# Mutating an antibody Fv against bacterial acylphosphatase

The target, a bacterial acylphosphatase (its residues carry no chain prefix): MKHYHIIVQGKVQGVGFRYFTALQAGEFDLVGFVRNSADGSVEIEVEGPEERIKHFIEKVKGGSPFSQVDKLSYSEQNHLANFSSFKIHY

The starting Fv, with heavy (HC) and light (LC) chains each numbered sequentially: VH: QVQLQESGPGLVKPSETLSLTCSVSGASIGSYQWIWIRQPAGKGLEWIGRFIDDGFTFYNPSLRSRVTMSVDTSKNQFSLKLTSVTAADTAVYYCARFDLEDVDRFAFDYWGQGTLVTVSS VL: DIQMTQSPATLSASVGDRVSITCRASQSISSRLAWYQQKPGKAPKLLIYKASSLQSGVPSRFSGSGSGSEFTLTISSLQPDDFAIYYCQQETITSPTFGQGTKVEIK

Predicted starting complex, target first:
């Protein structure tokens, strides 16, 4: 069980990207959240087995219809937040 | 507790515009995804258009040139316009909700009762 | 678009029968499938989500199975209230599509 913080930059707000991210998290049985940041990026926190998180990251890099992912950066966190589900934050 | 109700004219003339409104109670319209679906008599269900998070809208490609959806957050309503209607657009029209807190459900959990729209001269 | 094909189109059965309805997707949809029941003059009602999870308030005689591209709705002991039309529905980010329906009729 790992906890990753992810920042996605590009054309990723106002294009259905948060819903796409939530669908991918559900596919890999991951928990956490996704939200839009004021700087135009999307922030993701995700918890689960590391191999599933890495597959999730690869899917997110591909982006959704009408989105364009220019850069994705991530870091492992030193704690578990123990999320109960994956949520879209507003 | 959440309730959806379709409203609008039941009869529309050919070549005119079909306009419907879905009124929502028990939930804020800005917090969920919303869809219009129609069903011709004796036939299956066809999605028309859906609002996604961020307010982004997807339309069924077969209808895209004729369809517009809009949201009025002050009235907690969302609406459908379908232009240049023909008899093929006669159907029961439903609005429905997708719960964002449970997106891994992959389903629409609340539906309106439906409203029949007949296209006839 | 992902096409959903249901079979059979019509199913005649008696109260107490075990019945099964199949839904096939034109490509893999993992477990992103829901089942709905529709009675005459009524809106569809959600029965099963995520292929096999029972919606709250739905009787336990309903069950769903399958993943990938083939899915089954089973009613273990058909009741009078179960005569209806059943639809499967797949979820993608853009195009939620429905099967063509299966009518379950009293024999």
């Amino acid at each position: 069980m790992k906890h990753y913080h992810i920042i996605v930059q590009g054309k990723v707000q106002g294009v259905g990207f948060r819903y796409f991210t939530a669908l991918q998290a559900g596919e890999f049985d991951l928990v956490g959240f996704v939200r839009n940041s004021a700087d135009g990026s999307v922030e993701i926190e995700v918890e689960g087995p590391e191999e599933r998180i890495k597959h999730f990251i690869e899917k997110v890099k591909g982006g959704s219809p009408f989105s364009q992912v220019d850069k994705l950066s991530y870091s492992e966190q030193n704690h578990l937040a123990n999320f109960s589900s994956f949520k879209i934050h507003y | 507790q959440v309730q959806l109700q379709e409203s609008g004219p039941g009869l529309v003339k050919p070549s005119e515009t079909l306009s419907l409104t879905c009124s929502v109670s028990g939930a804020s319209i800005g917090s969920y995804q919303w869809i219009w679906i129609r069903q011709p008599a004796g036939k299956g269900l066809e999605w028309i258009g859906r609002f996604i998070d961020d307010g982004f809208t997807f339309y069924n490609p077969s209808l895209r040139s004729r369809v517009t959806m809009s949201v009025d957050t002050s009235k907690n309503q969302f609406s459908l316009k379908l232009t240049s209607v023909t008899a093929a657009d006669t159907a029961v029209y439903y609005c429905a909700r997708f719960d964002l807190e449970d997106v891994d459900r992959f389903a629409f959990d609340y539906w309106g009762q439906g409203t029949l729209v007949t296209v006839s001269s | 678009d992902i096409q959903m094909t249901q079979s059979p189109a019509t199913l005649s059965a008696s109260v107490g029968d075990r019945v099964s309805i199949t839904c096939r997707a034109s490509q893999s949809i993992s477990s992103r499938l829901a089942w709905y029941q529709q009675k005459p003059g009524k809106a569809p009602k959600l029965l099963i989500y995520k292929a096999s999870s029972l919606q709250s308030g739905v009787p336990s005689r309903f069950s769903g199975s399958g993943s990938g591209s083939e899915f089954t709705l089973t009613i273990s002991s058909l009741q009078p209230d179960d005569f209806a039309i059943y639809y499967c529905q797949q979820e993608t980010i853009t195009s939620p599509t429905f099967g063509q329906g299966t009518k379950v009729e009293i024999k």

All structures and binding outcomes described here are computational predictions, not measured results.

## HC D54F + LC S30R

This variant, mutated in CDR-H2 and CDR-L1, ranks lower than the starting design, which remains the reference. In that design, HC D54 forms a salt bridge with R18 and LC S30 hydrogen-bonds to E27. The variant cannot be placed reliably on the target, so its contacts are unknown. Removing a carboxylate beside an arginine is a plausible cost, but the effects of the two mutations cannot be separated.

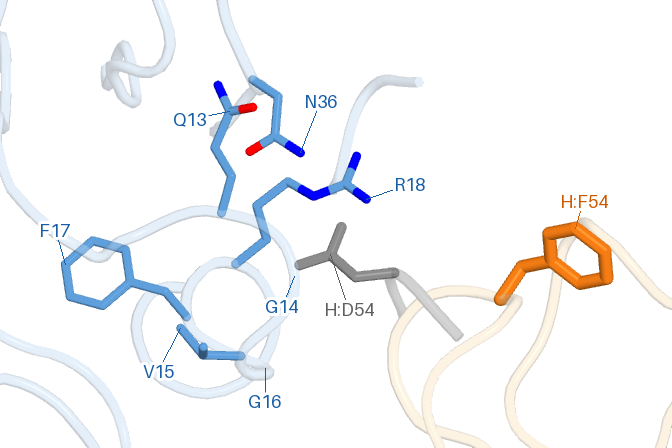
HC D54F, overlaid on the reference complex near target G14 and R18, with the old side chain gray, the new one orange and target residues blue. These views use one predicted model apiece and draw its polar contacts as dashes; some don't hold up in repeat predictions, and the text doesn't count them.

## LC I93F

The calculation favors LC I93F, in CDR-L3, and the variant becomes the reference. Isoleucine rests against Y19, F20 and P65. Phenylalanine keeps these partners and also reaches G16, L23 and S64. The larger ring probably gives better coverage of this mostly nonpolar surface, where a target helix meets neighboring loops.

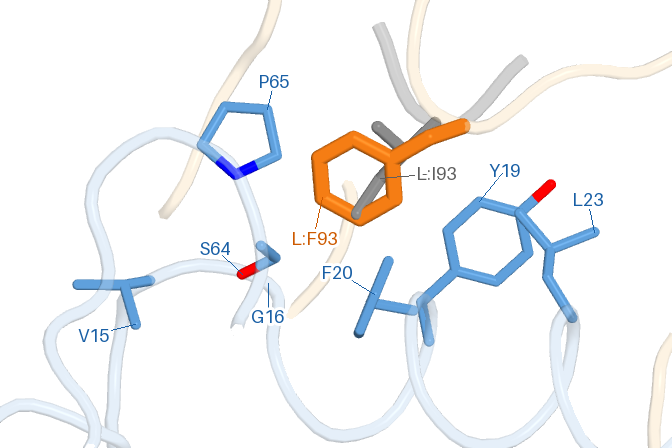
LC I93F among target G16, Y19, F20, L23, S64 and P65.

## HC R50S

With HC R50S in CDR-H2, the design underperforms in silico, and arginine is retained. HC R50 only grazes Y19, and the serine variant yields no dependable model of the complex. So slight a contact does not explain the loss, although the long side chain may support the surrounding antibody loops.

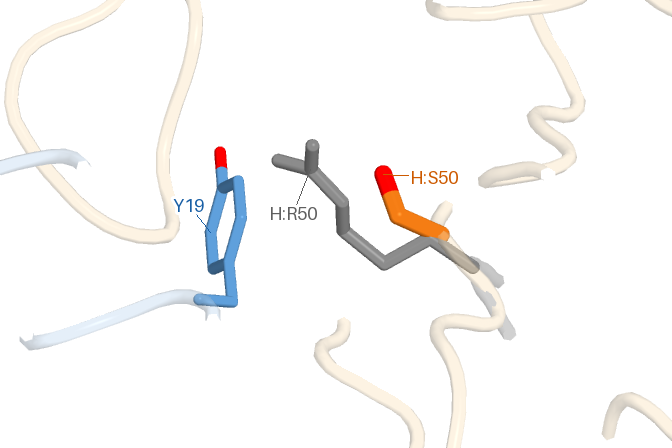
HC R50S beside target Y19.

## HC F56L + LC T92S

Pairing HC F56L in CDR-H2 with LC T92S in CDR-L3 leaves the ranking about the same, so the reference stands. HC F56 lies against G14, V15 and F66, whereas leucine retains only V15. Nearby, HC D53 loses a hydrogen bond to the G16 backbone while HC D54 gains bonds to the backbone of G16 and F17, perhaps in compensation. LC 92 makes only marginal contact as either threonine or serine.

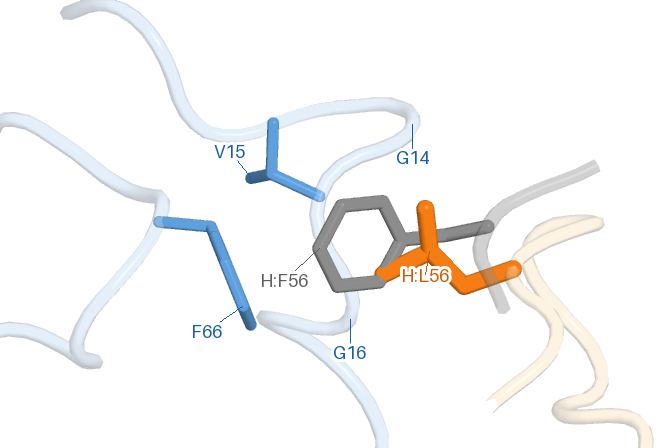
HC F56L near target G14, V15, G16 and F66.

## HC S31E

The CDR-H1 mutation HC S31E ranks higher and is carried forward. Serine and glutamate both merely brush Y90. In CDR-H3, HC D102 settles against K87 while HC E101 loses its backbone hydrogen bond to that residue. These contacts offer no clear reason for the gain.

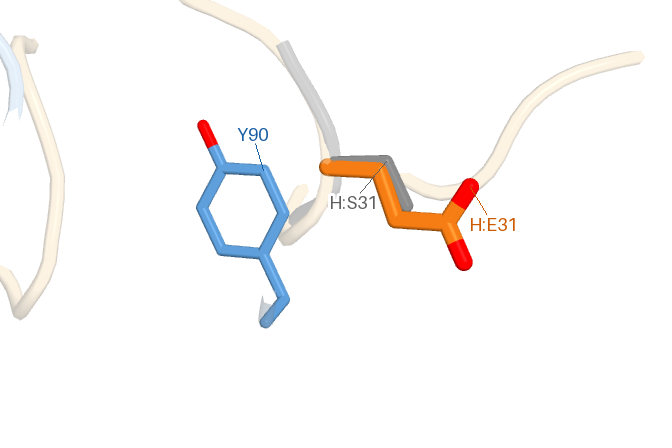
HC S31E beside target Y90.

## HC F56S + HC D102E

Together, HC F56S and the CDR-H3 mutation HC D102E are disfavored by the calculation, and neither is kept. Serine exchanges the ring's packing for a hydrogen bond to the G14 backbone, and HC D54 gains bonds to the backbone of V15 and G16. HC D102 lies against S85 and K87, but the longer glutamate scarcely meets S85. The salt bridge from HC D53 to R18 and the main-chain hydrogen bond between HC V103 and F86 also disappear. Either mutation could be responsible for the decline.

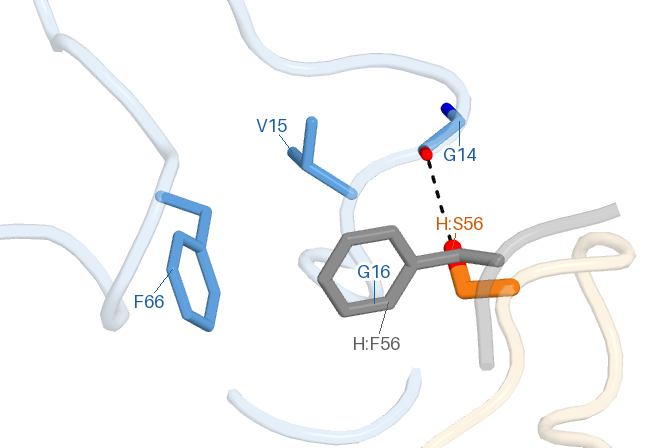
HC F56S near target G14, V15, G16 and F66.

## HC F56S + LC T94L

Combined with LC T94L in CDR-L3, HC F56S ranks far lower, leaving the reference unchanged. In the reference, HC F56 covers G14, V15 and F66, while LC T94 has no consistent target partner. No trustworthy arrangement emerges for the variant. Leucine might disturb the loop that presents LC F93, but this pairing cannot establish that.

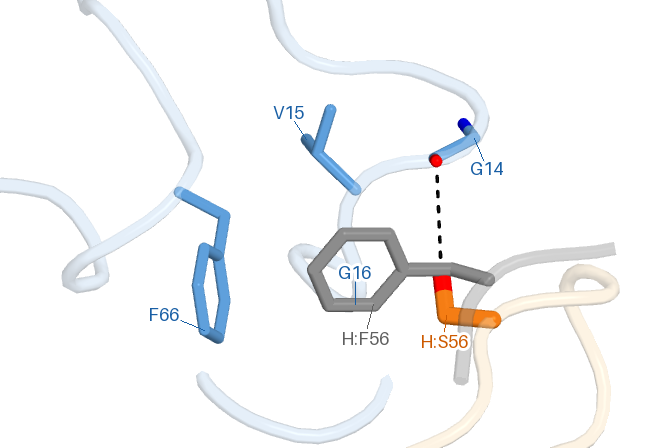
HC F56S with target residues G14 to G16 and F66.

## HC F98H

HC F98H, in CDR-H3, underperforms the reference in silico and is set aside. Both rings lie against Y19, so no lost contact accounts for the result. The smaller, more polar histidine may fit less well among the neighbors it has in this design.

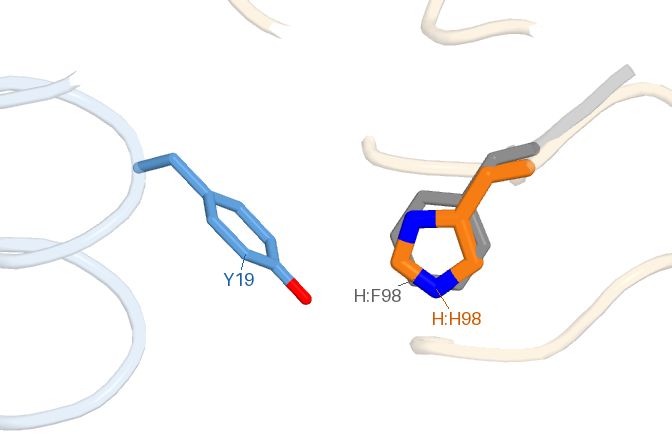
HC F98H beside target Y19.

## HC D54S + HC E101D

Shortening two side chains with HC D54S + HC E101D, in CDR-H2 and CDR-H3, gives a variant that ranks lower and is not adopted. HC D54 hydrogen-bonds to the G14 backbone and pairs with the charge of R18, whereas serine only skims R18. HC 101 has little contact in either form. Elsewhere, the main-chain bond from HC V103 to F86 is lost, along with packing of HC D102 against K87 and HC F106 against Y19. A new salt bridge between LC K50 and D29 apparently does not make up for these losses.

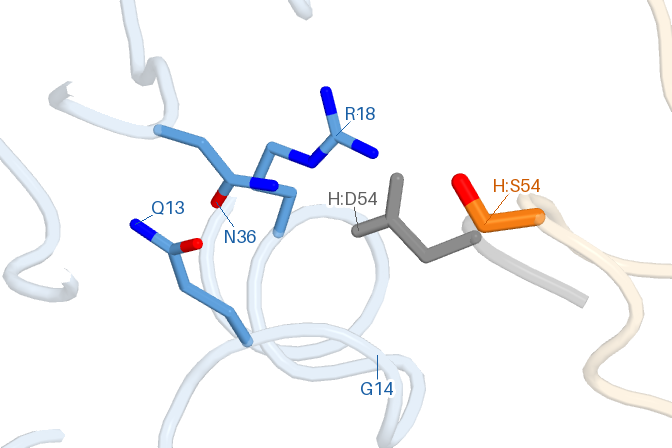
HC D54S near target Q13, G14, R18 and N36.

## HC I52D + HC E101Q

The variant carrying HC I52D in CDR-H2 and HC E101Q in CDR-H3 outperforms the reference in silico and replaces it. HC I52 leans on Y19, while aspartate finds no lasting partner. HC Q101, however, forms a main-chain hydrogen bond with I88, which glutamate only brushed, and HC D102 now hydrogen-bonds to S85 instead of simply resting against it.

Better alignment of CDR-H3 with this target strand may explain the gain. Since the bond to I88 joins backbone atoms, any help from the neutral amide would be indirect, and neither mutation can be credited alone.

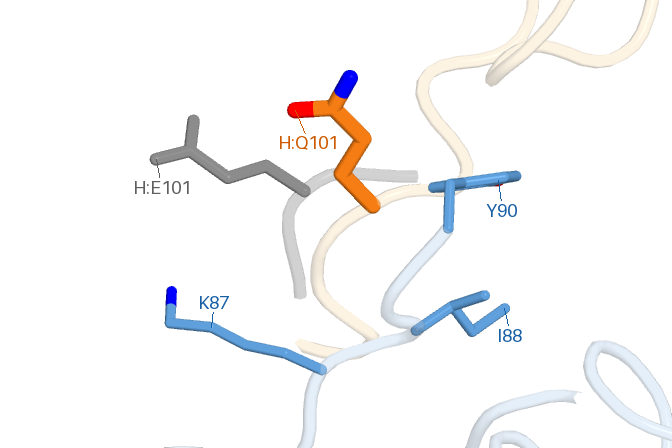
HC E101Q alongside target K87, I88 and Y90.

## HC F56S

On its own, HC F56S ranks about level with the reference and is not kept. The ring, which in this reference contacts G16, Y19 and F66, gives way to a serine against V15. HC D54 trades its bonds to G14 and R18 for hydrogen bonds to the backbone of V15 and G16, and HC R50 replaces HC Q33 against Y19. These exchanges seem to balance, suggesting that the ring is dispensable here.

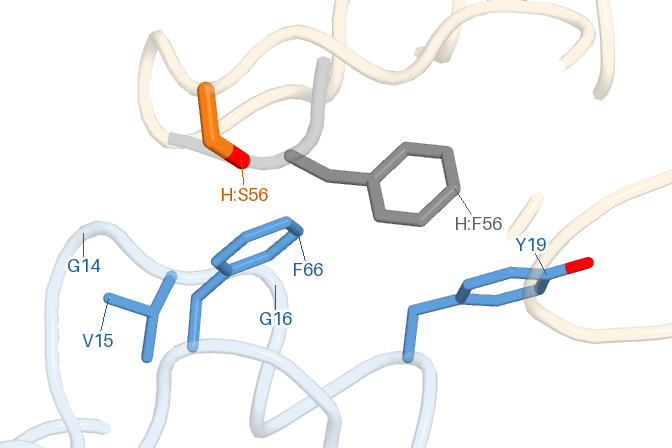
HC F56S among target G14, V15, G16, Y19 and F66.

## HC D102E

The calculation disfavors HC D102E alone, so aspartate stays. Its hydrogen bond to S85 is absent with glutamate, which makes only glancing contact with K87. HC Q101 and HC V103 find other contacts but lose their backbone-to-backbone bonds with I88 and F86. The charge is unchanged, so the extra methylene probably upsets the fit of the loop along the strand. It may also have contributed to the decline of HC F56S + HC D102E.

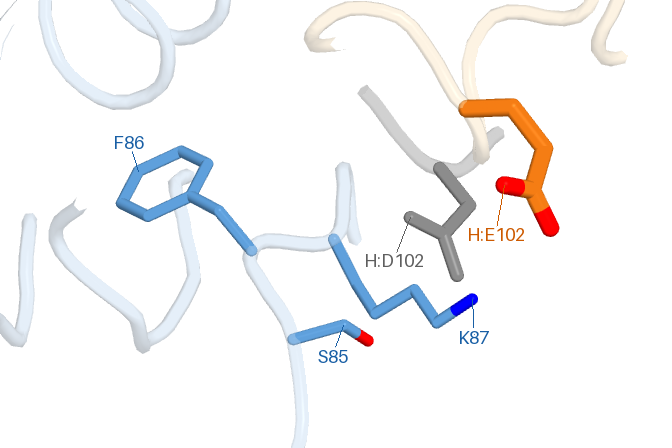
HC D102E alongside target S85, F86 and K87.

## HC F106Y + LC T92S

HC F106Y in CDR-H3, together with LC T92S, ranks lower, and the reference holds. HC F106 spans Y19, A22 and L23 on the target helix, but tyrosine keeps only L23. The hydrogen bonds from HC Q101 to I88 and HC D102 to S85 are also lost. LC 92 bonds to Y19 through its backbone with either side chain, which makes the tyrosine the likelier cause.

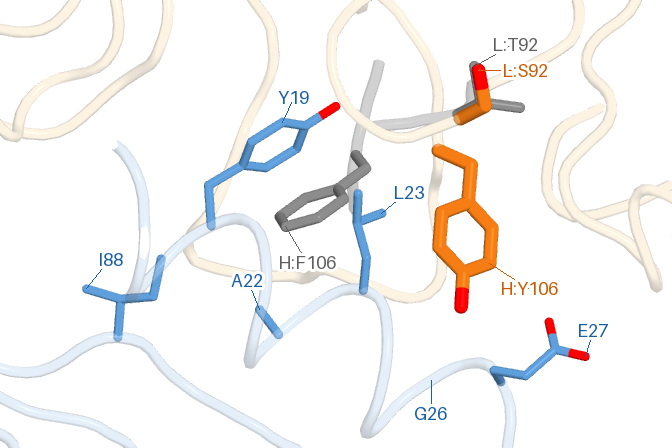
HC F106Y + LC T92S with target Y19, A22, L23 and I88.

## HC F106Y

As a single mutation, HC F106Y is strongly disfavored by the calculation and is discarded. Tyrosine again holds L23 while losing Y19 and A22, and the main-chain bonds to I88 and F86 give way, although HC Q101 gains one to K87. A hydroxyl needs both room and a polar partner. This hydrophobic patch may offer neither, displacing the ring and its loop.

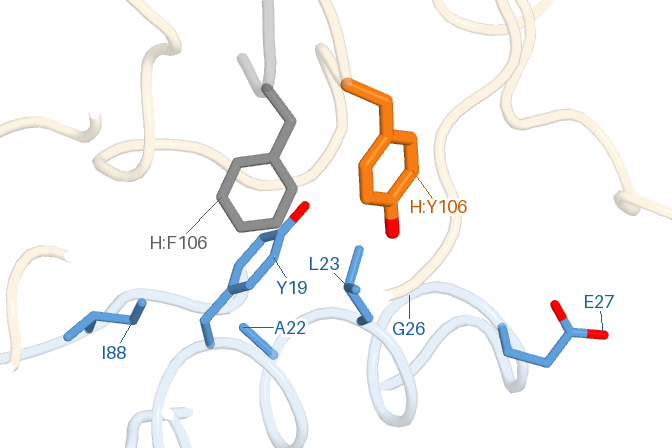
HC F106Y near target Y19, A22, L23, G26, E27 and I88.

## HC F56S + HC F98H

This pairing of CDR-H2 and CDR-H3 mutations ranks higher and becomes the reference. HC S56 sits against V15 in place of the ring's contacts with G16, Y19 and F66. HC D54 again bonds to the backbone of V15 and G16, giving up its bonds to G14, R18 and N36. HC H98 touches Y19 more lightly than phenylalanine did, while HC R50 comes to rest against that ring.

Serine alone is neutral, and histidine alone is unfavorable in an earlier reference, so their effects appear to depend on context. They may jointly ease the fit around Y19, but the contacts resemble those of HC F56S alone and do not fully explain the gain.

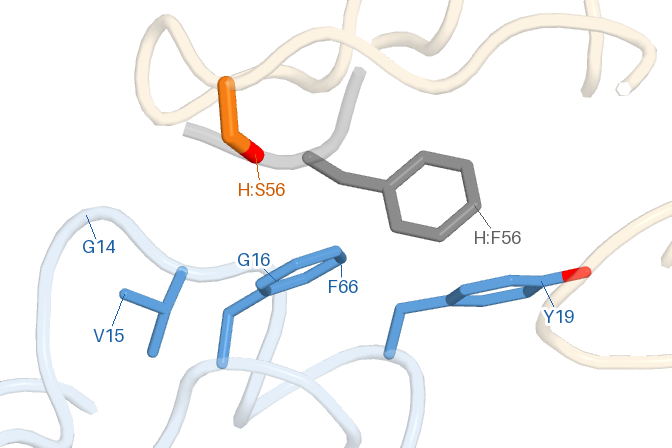
HC F56S with target G14, V15, G16, Y19 and F66.

## HC D104L

The CDR-H3 mutation HC D104L underperforms by a wide margin in silico and is not retained. Aspartate makes only faint contact with S85, whereas leucine lodges against A22. HC H98 regains Y19, but HC F106 loses both Y19 and A22, and HC Q101 loses its main-chain bond to I88. Leucine seems to compete for surface that HC F106 already occupies, and the aspartate may also help shape the loop.

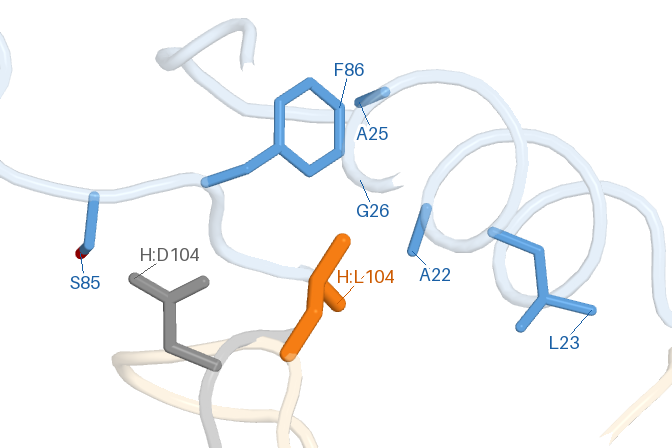
HC D104L near target A22, L23, G26, S85 and F86.

## The final design and what the predictions favor

The best design carries HC S31E + HC I52D + HC F56S + HC F98H + HC E101Q + LC I93F. It ranks far higher than the starting Fv, and its interface is predicted with confidence.

Final sequence: VH: QVQLQESGPGLVKPSETLSLTCSVSGASIGEYQWIWIRQPAGKGLEWIGRFDDDGSTFYNPSLRSRVTMSVDTSKNQFSLKLTSVTAADTAVYYCARHDLQDVDRFAFDYWGQGTLVTVSS VL: DIQMTQSPATLSASVGDRVSITCRASQSISSRLAWYQQKPGKAPKLLIYKASSLQSGVPSRFSGSGSGSEFTLTISSLQPDDFAIYYCQQETFTSPTFGQGTKVEIK

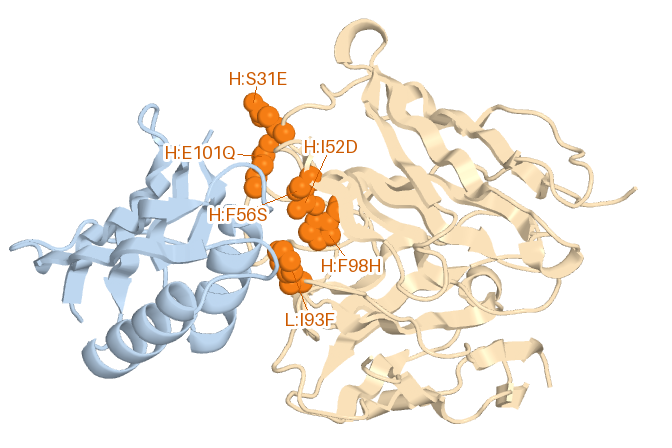
The final complex, with the target pale blue, the binder pale orange and side chains that differ from the start as orange spheres.

The predictions favor nonpolar aromatic rings on the target helix bearing Y19, F20, A22 and L23. Phenylalanine suits both LC 93, where it also reaches S64 and P65, and HC 106. Y19 is the center of the modelled interface, further enclosed by HC Q33, HC R50 and HC L100 and hydrogen-bonded to LC E91.

They also favor a CDR-H3 that pairs with the target strand. HC Q101 and HC V103 make main-chain bonds to I88 and F86, while the short carboxylate of HC D102 bonds to S85. Salt bridges from HC D53 to R18 and LC R32 to E27 flank the core, HC E31 meets Y90, and HC F58 covers F66. At the G14 to G16 loop, HC D54 bonds to the backbone, and a small serine at HC 56 is favored when accompanied by HC H98.

The calculations argue against a hydroxyl on the HC 106 ring, a longer acid at HC 102, leucine at HC 104 and serine in place of HC R50. Here, even a conservative mutation or an added hydrophobic contact tends to be disfavored when it costs CDR-H3 its backbone pairing with the target.